# Ranking antibody Fv variants against HPr

The target is the bacterial phosphocarrier protein HPr: MIKQEITVSNQYGIHARPAALIAKTAGKFVADVWLEKDGVTVNAKSILNVMTLAADHGEKIRIGAQGDGEKQAVDELVLLFDSGFNENSPQKEQK

The starting Fv, numbered sequentially along each chain: VH: EVQLVESGAEVKKPGSSVKVSCKASGYTFNEYMMHWVRQAPGQGLEWMGGIIILFDKTYYAQKFQGRVTITADESTSTAYMELSSLRSEDTAVYYCARPESLYVIGLGVWGQGTTVTVSS VL: QSALTQPASVSGSLGQSVTISCTGTSSDVGNMLGISWYQQHPGKAPNLMIYETTRQSGVSNRFSGSKSGNTASLTISGLQAEDEADYYCSSLTIDLIVVFGGGTKLTVL

Here is the predicted structure of the unmutated complex.
Amino acid sequence: MIKQEITVSNQYGIHARPAALIAKTAGKFVADVWLEKDGVTVNAKSILNVMTLAADHGEKIRIGAQGDGEKQAVDELVLLFDSGFNENSPQKEQK
Amino acid sequence: EVQLVESGAEVKKPGSSVKVSCKASGYTFNEYMMHWVRQAPGQGLEWMGGIIILFDKTYYAQKFQGRVTITADESTSTAYMELSSLRSEDTAVYYCARPESLYVIGLGVWGQGTTVTVSS
Amino acid sequence: QSALTQPASVSGSLGQSVTISCTGTSSDVGNMLGISWYQQHPGKAPNLMIYETTRQSGVSNRFSGSKSGNTASLTISGLQAEDEADYYCSSLTIDLIVVFGGGTKLTVL
């Protein structure tokens, strides 16, 4: 089992499109994959379940995975979050 | 039992509007997206749009943007699809459908279909 | 709206296997969350048969789904008369848009 904390970096947080990207990424893996915020756990493979987390810009969440491919699942989701779901990674200026 | 029951068949004139209802039962209504799919006689399936009921967020096929309105009433567990400025090409069977499960996004539950006929 | 391309028709004799293809462009497929297959008999609503490679409850093991590159395939082995129907592939995109293929009429000879 692997867990890693990340900060939501995209401007509008986890709305429908980021939730879909999270579910697509998590769905590649046999492992159980989830997100945690404020004691709430959601299945990362479910778009609507992820949306209920309601994570906004600047909030901290935890990515967890357990099973086959757990490390790669966490690593790929971390990269996805760090990229801002391709919504603000190349456009965020001001260094 | 999970069911989607649609409103009855309608005959409409060109230029009018139709509003089809879809009453859900047997599950928690706002936990699933609801989709609307139509099929003209002898033609394929055509997605019109859908709604994430919990967040009241709608998505429309580009073809129907501006003519279709999808809504949901949580108090009656009923979804609605309204199509305006009807033409003869809008003659079709209109289905409501929801995903099979929270994880299987394929549409596993379908209404019986509502026939809408647009004729002069 | 993304396009999924299916052959207009396929045919096979009783007991044969047939395969129905569903192809998108690489860019369109990259934005899709998984391919679903539907069977539709005349006058009836579509029936979800397969999501990706997983058969849905009550679906015969004669039906199987596979994927290679930008093409998903539905294979029906041991063809029976009741398999004569229209078959659609479909997917949900990351923008929450649903795409249907044009449909394939299967004729059992």
């Amino acid at each position: 089992m692997i867990k890693q904390e990340i900060t939501v970096s995209n401007q509008y947080g986890i709305h429908a499109r980021p939730a879909a990207l999270i579910a697509k990424t998590a769905g590649k893996f046999v492992a159980d994959v989830w997100l945690e915020k404020d004691g709430v756990t959601v299945n990362a493979k479910s778009i609507l379940n992820v949306m209920t987390l309601a994570a906004d810009h600047g909030e901290k969440i935890r990515i967890g995975a357990q099973g086959d491919g757990e490390k790669q699942a966490v690593d790929e989701l971390v990269l996805l979050f760090d990229s801002g779901f391709n919504e603000n990674s190349p456009q965020k200026e001001q260094k | 039992e999970v069911q989607l029951v649609e409103s009855g068949a309608e005959v409409k004139k060109p230029g009018s509007s139709v509003k089809v209802s879809c009453k859900a039962s047997g599950y928690t209504f706002n936990e699933y997206m609801m989709h609307w799919v139509r099929q003209a006689p002898g033609q394929g399936l055509e997605w019109m749009g859908g709604i994430i009921i919990l967040f009241d967020k709608t998505y429309y096929a580009q073809k129907f943007q501006g003519r279709v309105t999808i809504t949901a009433d949580e108090s009656t567990s009923t979804a609605y699809m309204e199509l305006s400025s009807l033409r003869s090409e809008d003659t079709a069977v209109y289905y409501c459908a929801r995903p099979e499960s929270l994880y299987v996004i394929g549409l596993g539950v379908w209404g019986q279909g509502t026939t809408v006929t647009v004729s002069s | 709206q993304s396009a999924l391309t299916q052959p207009a028709s396929v045919s096979g004799s009783l007991g044969q296997s047939v395969t129905i293809s569903c192809t998108g462009t690489s860019s369109d497929v990259g934005n899709m969350l998984g391919i679903s297959w539907y069977q539709q008999h005349p006058g009836k609503a579509p029936n979800l048969m397969i999501y990706e490679t997983t058969r849905q409850s009550g679906v015969s093991n004669r039906f199987s789904g596979s994927k290679s590159g930008n093409t998903a395939s539905l294979t029906i082995s041991g063809l029976q008369a009741e398999d004569e129907a229209d078959y659609y592939c479909s997917s949900l995109t990351i923008d929450l848009i649903v795409v249907f293929g044009g449909g394939t009429k299967l004729t059992v000879l």

Every structure and effect here comes from computational prediction, with nothing measured in the lab.

## Round 1: VH Y103->E

VH Y103, in CDR-H3, rests against HPr N43 and S46 and is mutated to glutamate. The variant is predicted to engage the target more strongly than the starting design does, and it becomes the reference, the best design so far, on which further mutations are made.

E103 hydrogen-bonds to HPr N43 and lies against K45, while a hydrogen bond from the VL G30 backbone to HPr K24 disappears. A carboxylate probably suits this polar loop because it can accept a hydrogen bond close to a positive lysine.

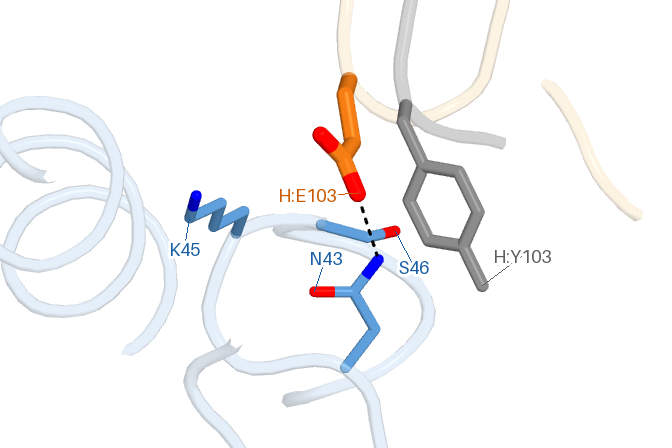
VH Y103->E beside HPr N43, K45 and S46, with the old side chain in gray, the new one in orange and target residues in blue. The close-ups each come from a single predicted structure, whose polar contacts are dashed; only those that persist from model to model count as bonds in the text.

## Round 2: VH I105->Y

VH I105, also in CDR-H3, has no lasting contact with HPr. Owing to its mutation to tyrosine, the modelled complex strengthens, and this variant becomes the reference.

Y105 hydrogen-bonds to the backbone of HPr K45 and I47 and packs against I47. Tyrosine seems to bridge a gap that isoleucine leaves open, offering a ring for packing and a hydroxyl for the main chain.

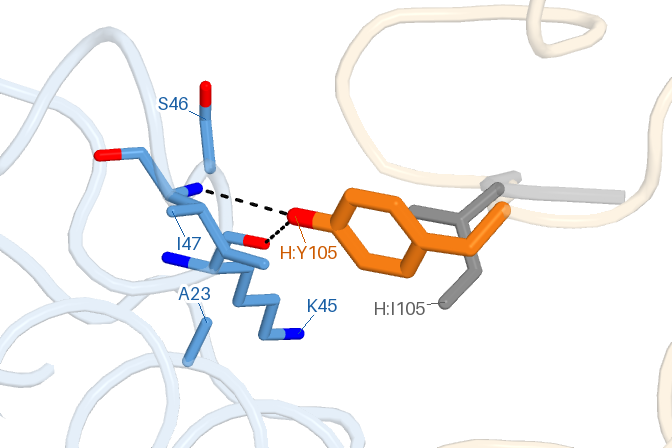
VH I105->Y with HPr A23, K45, S46 and I47.

## Round 3: VL L33->K

VL L33, in CDR-L1, leans on K24 in an HPr helix. Assuming the binder acquires L33->K, the complex is expected to be far less stable, so the reference stays.

The variant cannot be placed reliably on HPr, which leaves no new contacts to read. Leucine can lie along the hydrocarbon stem of the target's lysine, whereas a second lysine plausibly brings like charges together.

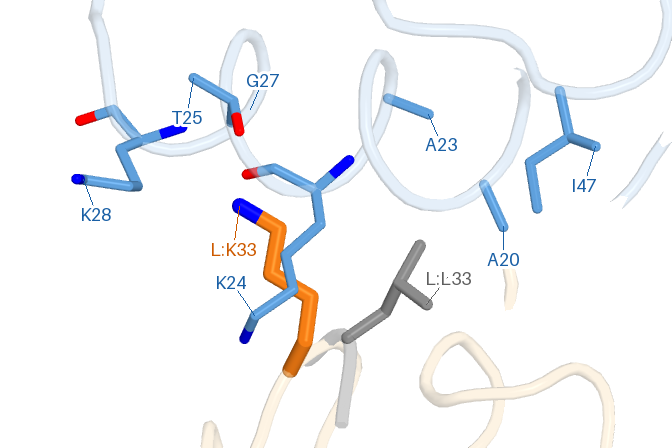
VL L33->K laid onto the reference pose, near HPr A20, K24, K28 and I47.

## Round 4: VL I94->Q

VL I94, in CDR-L3, sits against A20 and L21 on the same HPr helix. For the binder in complex with the target, I94->Q is predicted to be a strongly affinity-reducing change, and it is dropped.

No dependable binding arrangement emerges. The likely problem is a polar amide facing nonpolar side chains that cannot replace its hydrogen bonds to water.

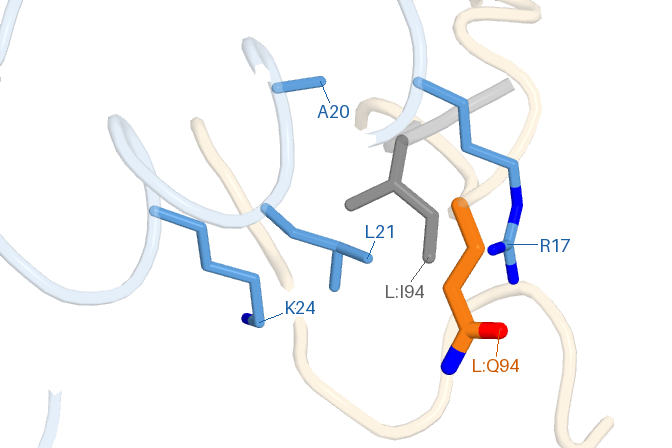
VL I94->Q overlaid on the reference pose, with HPr R17, A20, L21 and K24.

## Round 5: VL L96->S

The binder is altered by VL L96->S, at a CDR-L3 residue that covers HPr A16. Its predicted grip is thereby greatly loosened, and leucine is retained.

The position of the Fv on HPr becomes uncertain. Serine is short and polar, so it presumably leaves this hydrophobic spot uncovered, though leucine may also help shape its own loop.

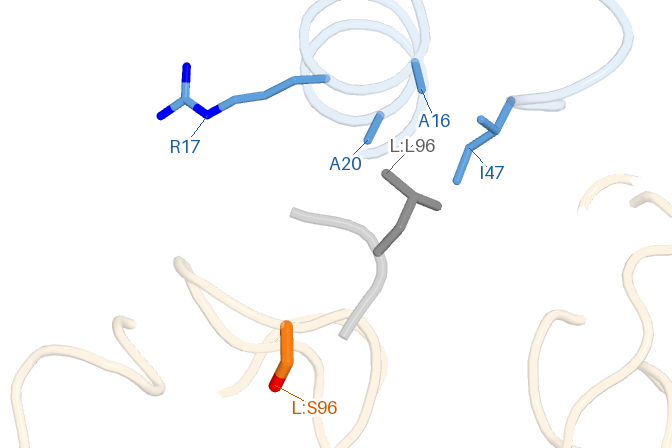
VL L96->S placed on the reference pose, with HPr A16, R17, A20 and I47.

## Round 6: VH Y59->D

VH Y59, in CDR-H2, only grazes HPr A16. The Y59->D variant is computed to engage the target about as strongly as the reference does, and it is not carried forward.

D59 makes no persistent contact. Elsewhere, VH M33 meets HPr I47 and L48, and VH K57 reaches HPr A16 as VL L96 leaves it. Position 59 appears peripheral, and the rearranged contacts bring no clear net gain.

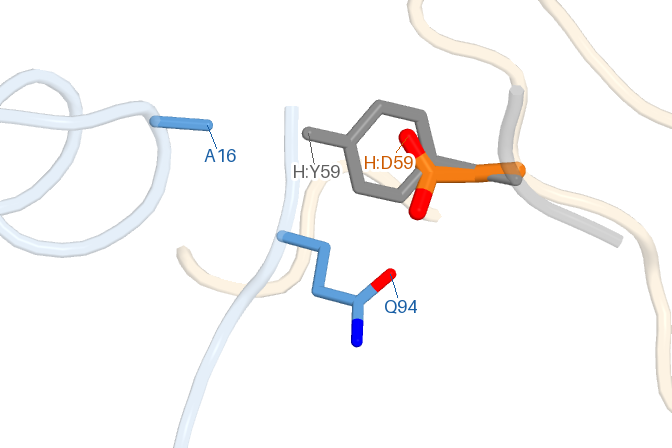
VH Y59->D with the target's A16 and Q94.

## Round 7: VH I52->R

VH I52, in CDR-H2, nestles against the helical HPr residues L48 and M51. With arginine in its place, the modelled complex weakens sharply, and the reference is unchanged.

The prediction settles on no trustworthy pose. A long, charged side chain is probably hard to accommodate on this greasy patch, where it would shed water without gaining a countercharge.

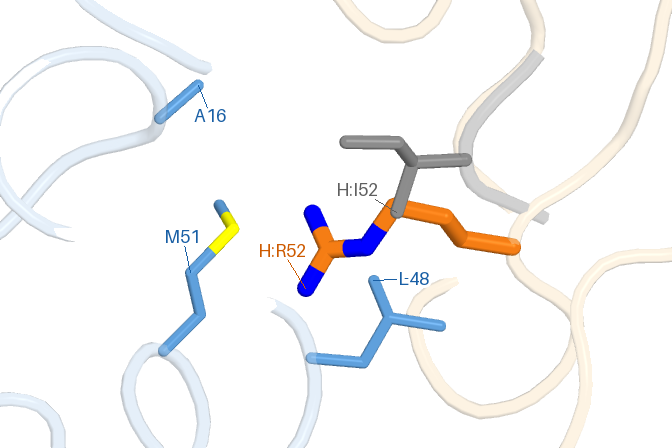
VH I52->R with HPr A16, L48 and M51.

## Round 8: VH Y105->L

VH Y105 bonds to the backbone of HPr K45 and I47 and rests on I47. If the binder acquires Y105->L, the complex is expected to be much less stable, so tyrosine stays.

The Fv adopts a different pose, in which L105 touches HPr L48. Leucine's side chain cannot form hydrogen bonds, which suggests that tyrosine's reach and hydroxyl help fix the binding orientation.

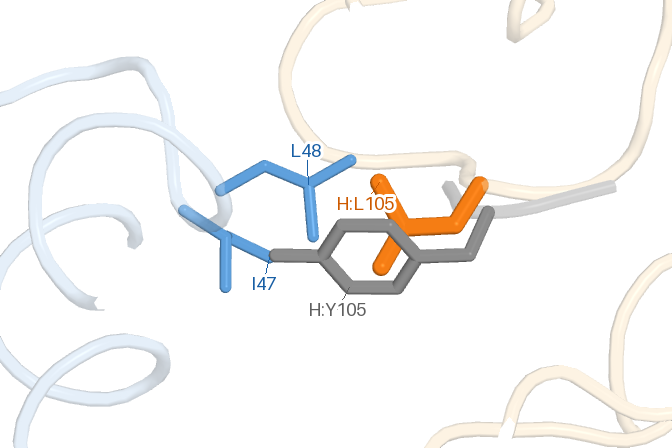
VH Y105->L with HPr I47 and L48, the reference binder laid onto the new pose.

## Round 9: VH Y105->I and VL M32->L

VH Y105, which holds the HPr backbone at K45 and I47, returns to isoleucine. VL M32 in CDR-L1, whose backbone hydrogen-bonds to HPr K24, becomes leucine. The pair is predicted to be a strongly affinity-reducing change, and neither mutation is kept.

The pose shifts, neither new residue keeps a steady contact, and VL L96 parts from HPr A16. Round 2 already favors tyrosine over isoleucine, so that mutation probably explains part of the loss. The effect of M32->L alone is unknown.

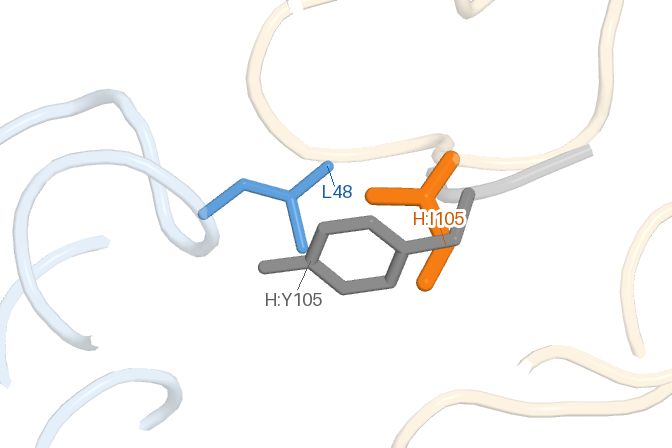
VH Y105->I with HPr L48, the reference binder laid onto the new pose.

## Round 10: VH Y32->S and VH L102->E

VH Y32 in CDR-H1 brushes HPr L48, and VH L102 in CDR-H3 skims HPr K45, S46 and N49. The binder is altered by Y32->S and L102->E together. Its predicted grip is thereby tightened, and the double variant becomes the reference.

E102 hydrogen-bonds to HPr N43 and lies against S46. S32 still hardly reaches HPr L48, but its neighbor VH M33 now packs against HPr I47 and L48. Another glutamate may suit the polar loop, and serine may give M33 room, but the contributions cannot be separated.

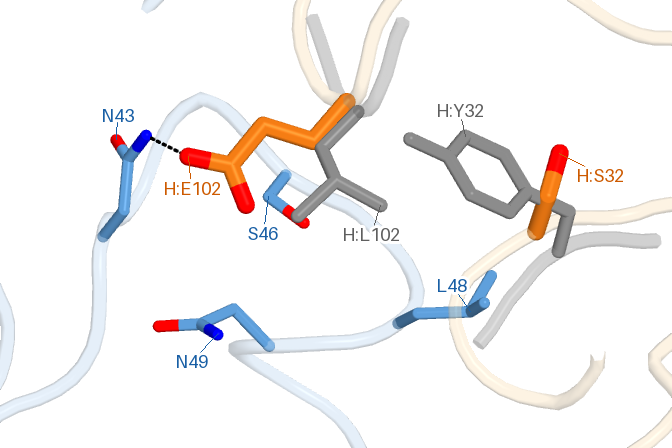
VH L102->E and VH Y32->S with HPr N43, S46, L48 and N49.

## Round 11: VL I94->V

VL I94, in contact with HPr A20 and L21, is shortened to valine. The variant is predicted to engage the target about as strongly as the reference does, and isoleucine stays.

V94 touches the same residues. Set beside the glutamine of round 4, this suggests that a branched, nonpolar side chain matters more here than its exact length.

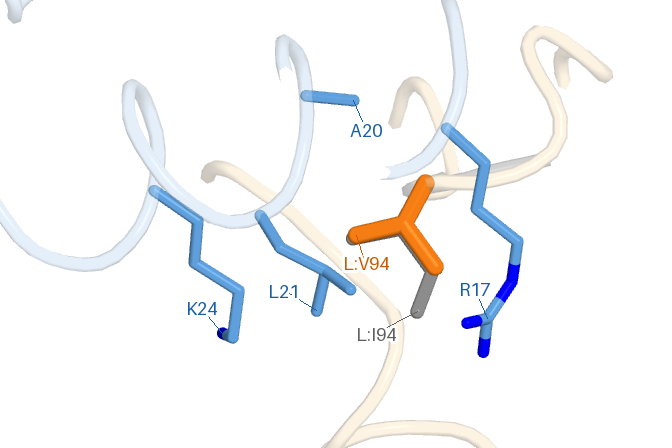
VL I94->V with HPr R17, A20, L21 and K24.

## Round 12: VL L33->D

In the current reference, VL L33 contacts both K24 and I47 of HPr. Owing to L33->D, the computed complex weakens greatly, and the mutation is discarded.

No reliable pose is found, even though aspartate could in principle pair with HPr K24. Since both charges fare poorly here, the position probably depends on nonpolar packing, and repulsion is at most part of the explanation for round 3.

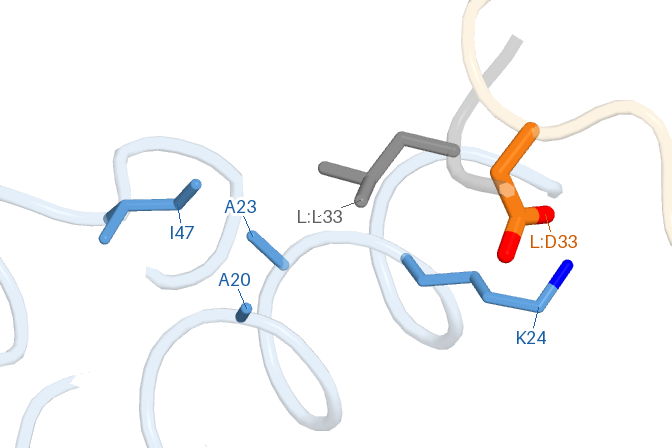
VL L33->D laid onto the reference pose, with HPr A20, A23, K24 and I47.

## Round 13: VH Y105->I and VL M32->L

The mutations of round 9 are now made in the reference carrying VH S32 and E102. Here too, VH Y105 bonds to the HPr backbone at K45 and I47, and the VL M32 backbone bonds to HPr K24. Assuming the binder acquires both mutations, the complex is expected to be far less stable, so the reference stands.

This time the Fv has no well-defined placement. The contacts gained in round 10 apparently cannot make up for what the pair removes.

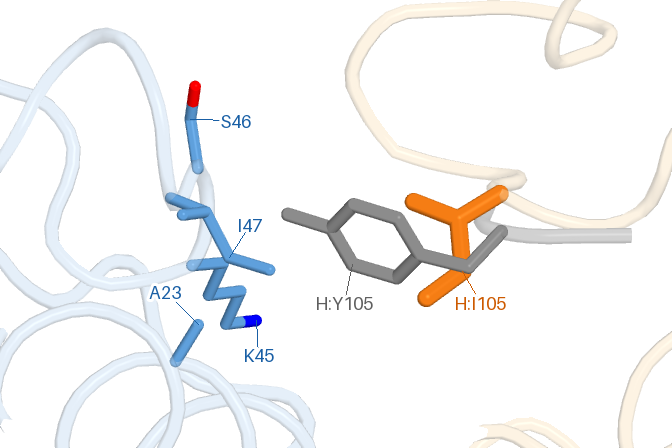
VH Y105->I overlaid on the reference pose, with HPr A23, K45, S46 and I47.

## Round 14: VH S32->F and VL D95->Q

VH S32, at the fringe of HPr L48, becomes phenylalanine. VL D95 in CDR-L3, which forms a salt bridge with HPr R17, becomes glutamine. Together they are predicted to be an affinity-reducing change and are not adopted.

F32 still makes only glancing contact with HPr L48, and neutral Q95 has no steady partner. VH M33 loses HPr I47 and L48, and VL L96 loses HPr A16. The missing salt bridge is a plausible cause, but so is added bulk beside M33, and neither mutation is tested alone.

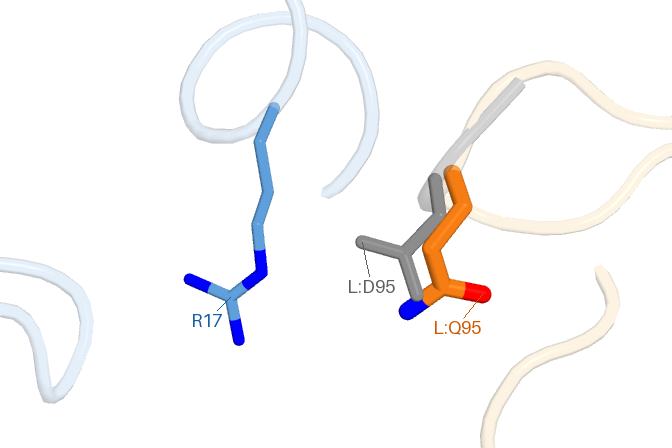
VL D95->Q with HPr R17.

## Round 15: VH I52->Y

The binder is altered by VH I52->Y, where isoleucine lies against HPr L48 and M51. Its modelled grip is thereby loosened, and the reference is kept.

Y52 contacts HPr I47 and M51, VH L54 and F55 take up HPr L48, and VH M33 loses its packing on HPr I47 and L48. The ring seems better tolerated than arginine, but its bulk probably disturbs a fit that suits compact isoleucine.

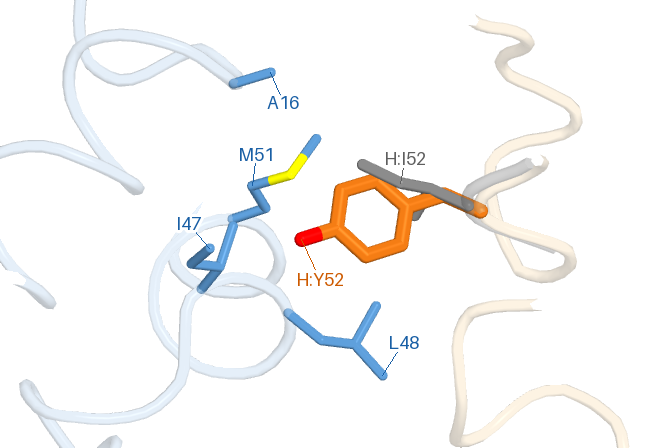
VH I52->Y with HPr A16, I47, L48 and M51.

## The highest-ranked design

The round 10 variant ranks best, carrying VH Y32->S, L102->E, Y103->E and I105->Y with VL unchanged. It is predicted to bind far more strongly than the starting design, and its interface is modelled with confidence.

Its sequence: VH: EVQLVESGAEVKKPGSSVKVSCKASGYTFNESMMHWVRQAPGQGLEWMGGIIILFDKTYYAQKFQGRVTITADESTSTAYMELSSLRSEDTAVYYCARPESEEVYGLGVWGQGTTVTVSS VL: QSALTQPASVSGSLGQSVTISCTGTSSDVGNMLGISWYQQHPGKAPNLMIYETTRQSGVSNRFSGSKSGNTASLTISGLQAEDEADYYCSSLTIDLIVVFGGGTKLTVL

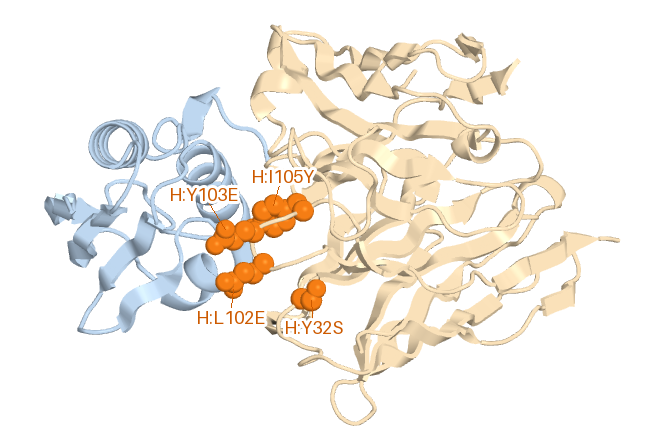
The final complex, with HPr in pale blue, the Fv in pale orange and the side chains that differ from the start as orange spheres.

## What HPr wants from a binder

Along HPr N43 to I47, the predictions favor hydrogen-bonding side chains in CDR-H3: glutamate at VH 103 for N43, and tyrosine at VH 105 for the target's backbone. Glutamate at VH 102 and serine at VH 32 are supported as a pair.

On the helices, they favor nonpolar packing. VH M33, I52 and F55 together cover HPr I47, L48, M51 and T52. VL L33 meets HPr K24 and I47, isoleucine or valine at VL 94 meets HPr A20 and L21, and VL L96 meets HPr A16. The VL D95 salt bridge to HPr R17 and the VL M32 backbone bond to HPr K24 look worth preserving, although neither residue is mutated alone.

The predictions disfavor charge at VL 33, polar residues at VL 94 and 96, arginine or a bulky ring at VH 52, and aliphatic replacements for VH Y105.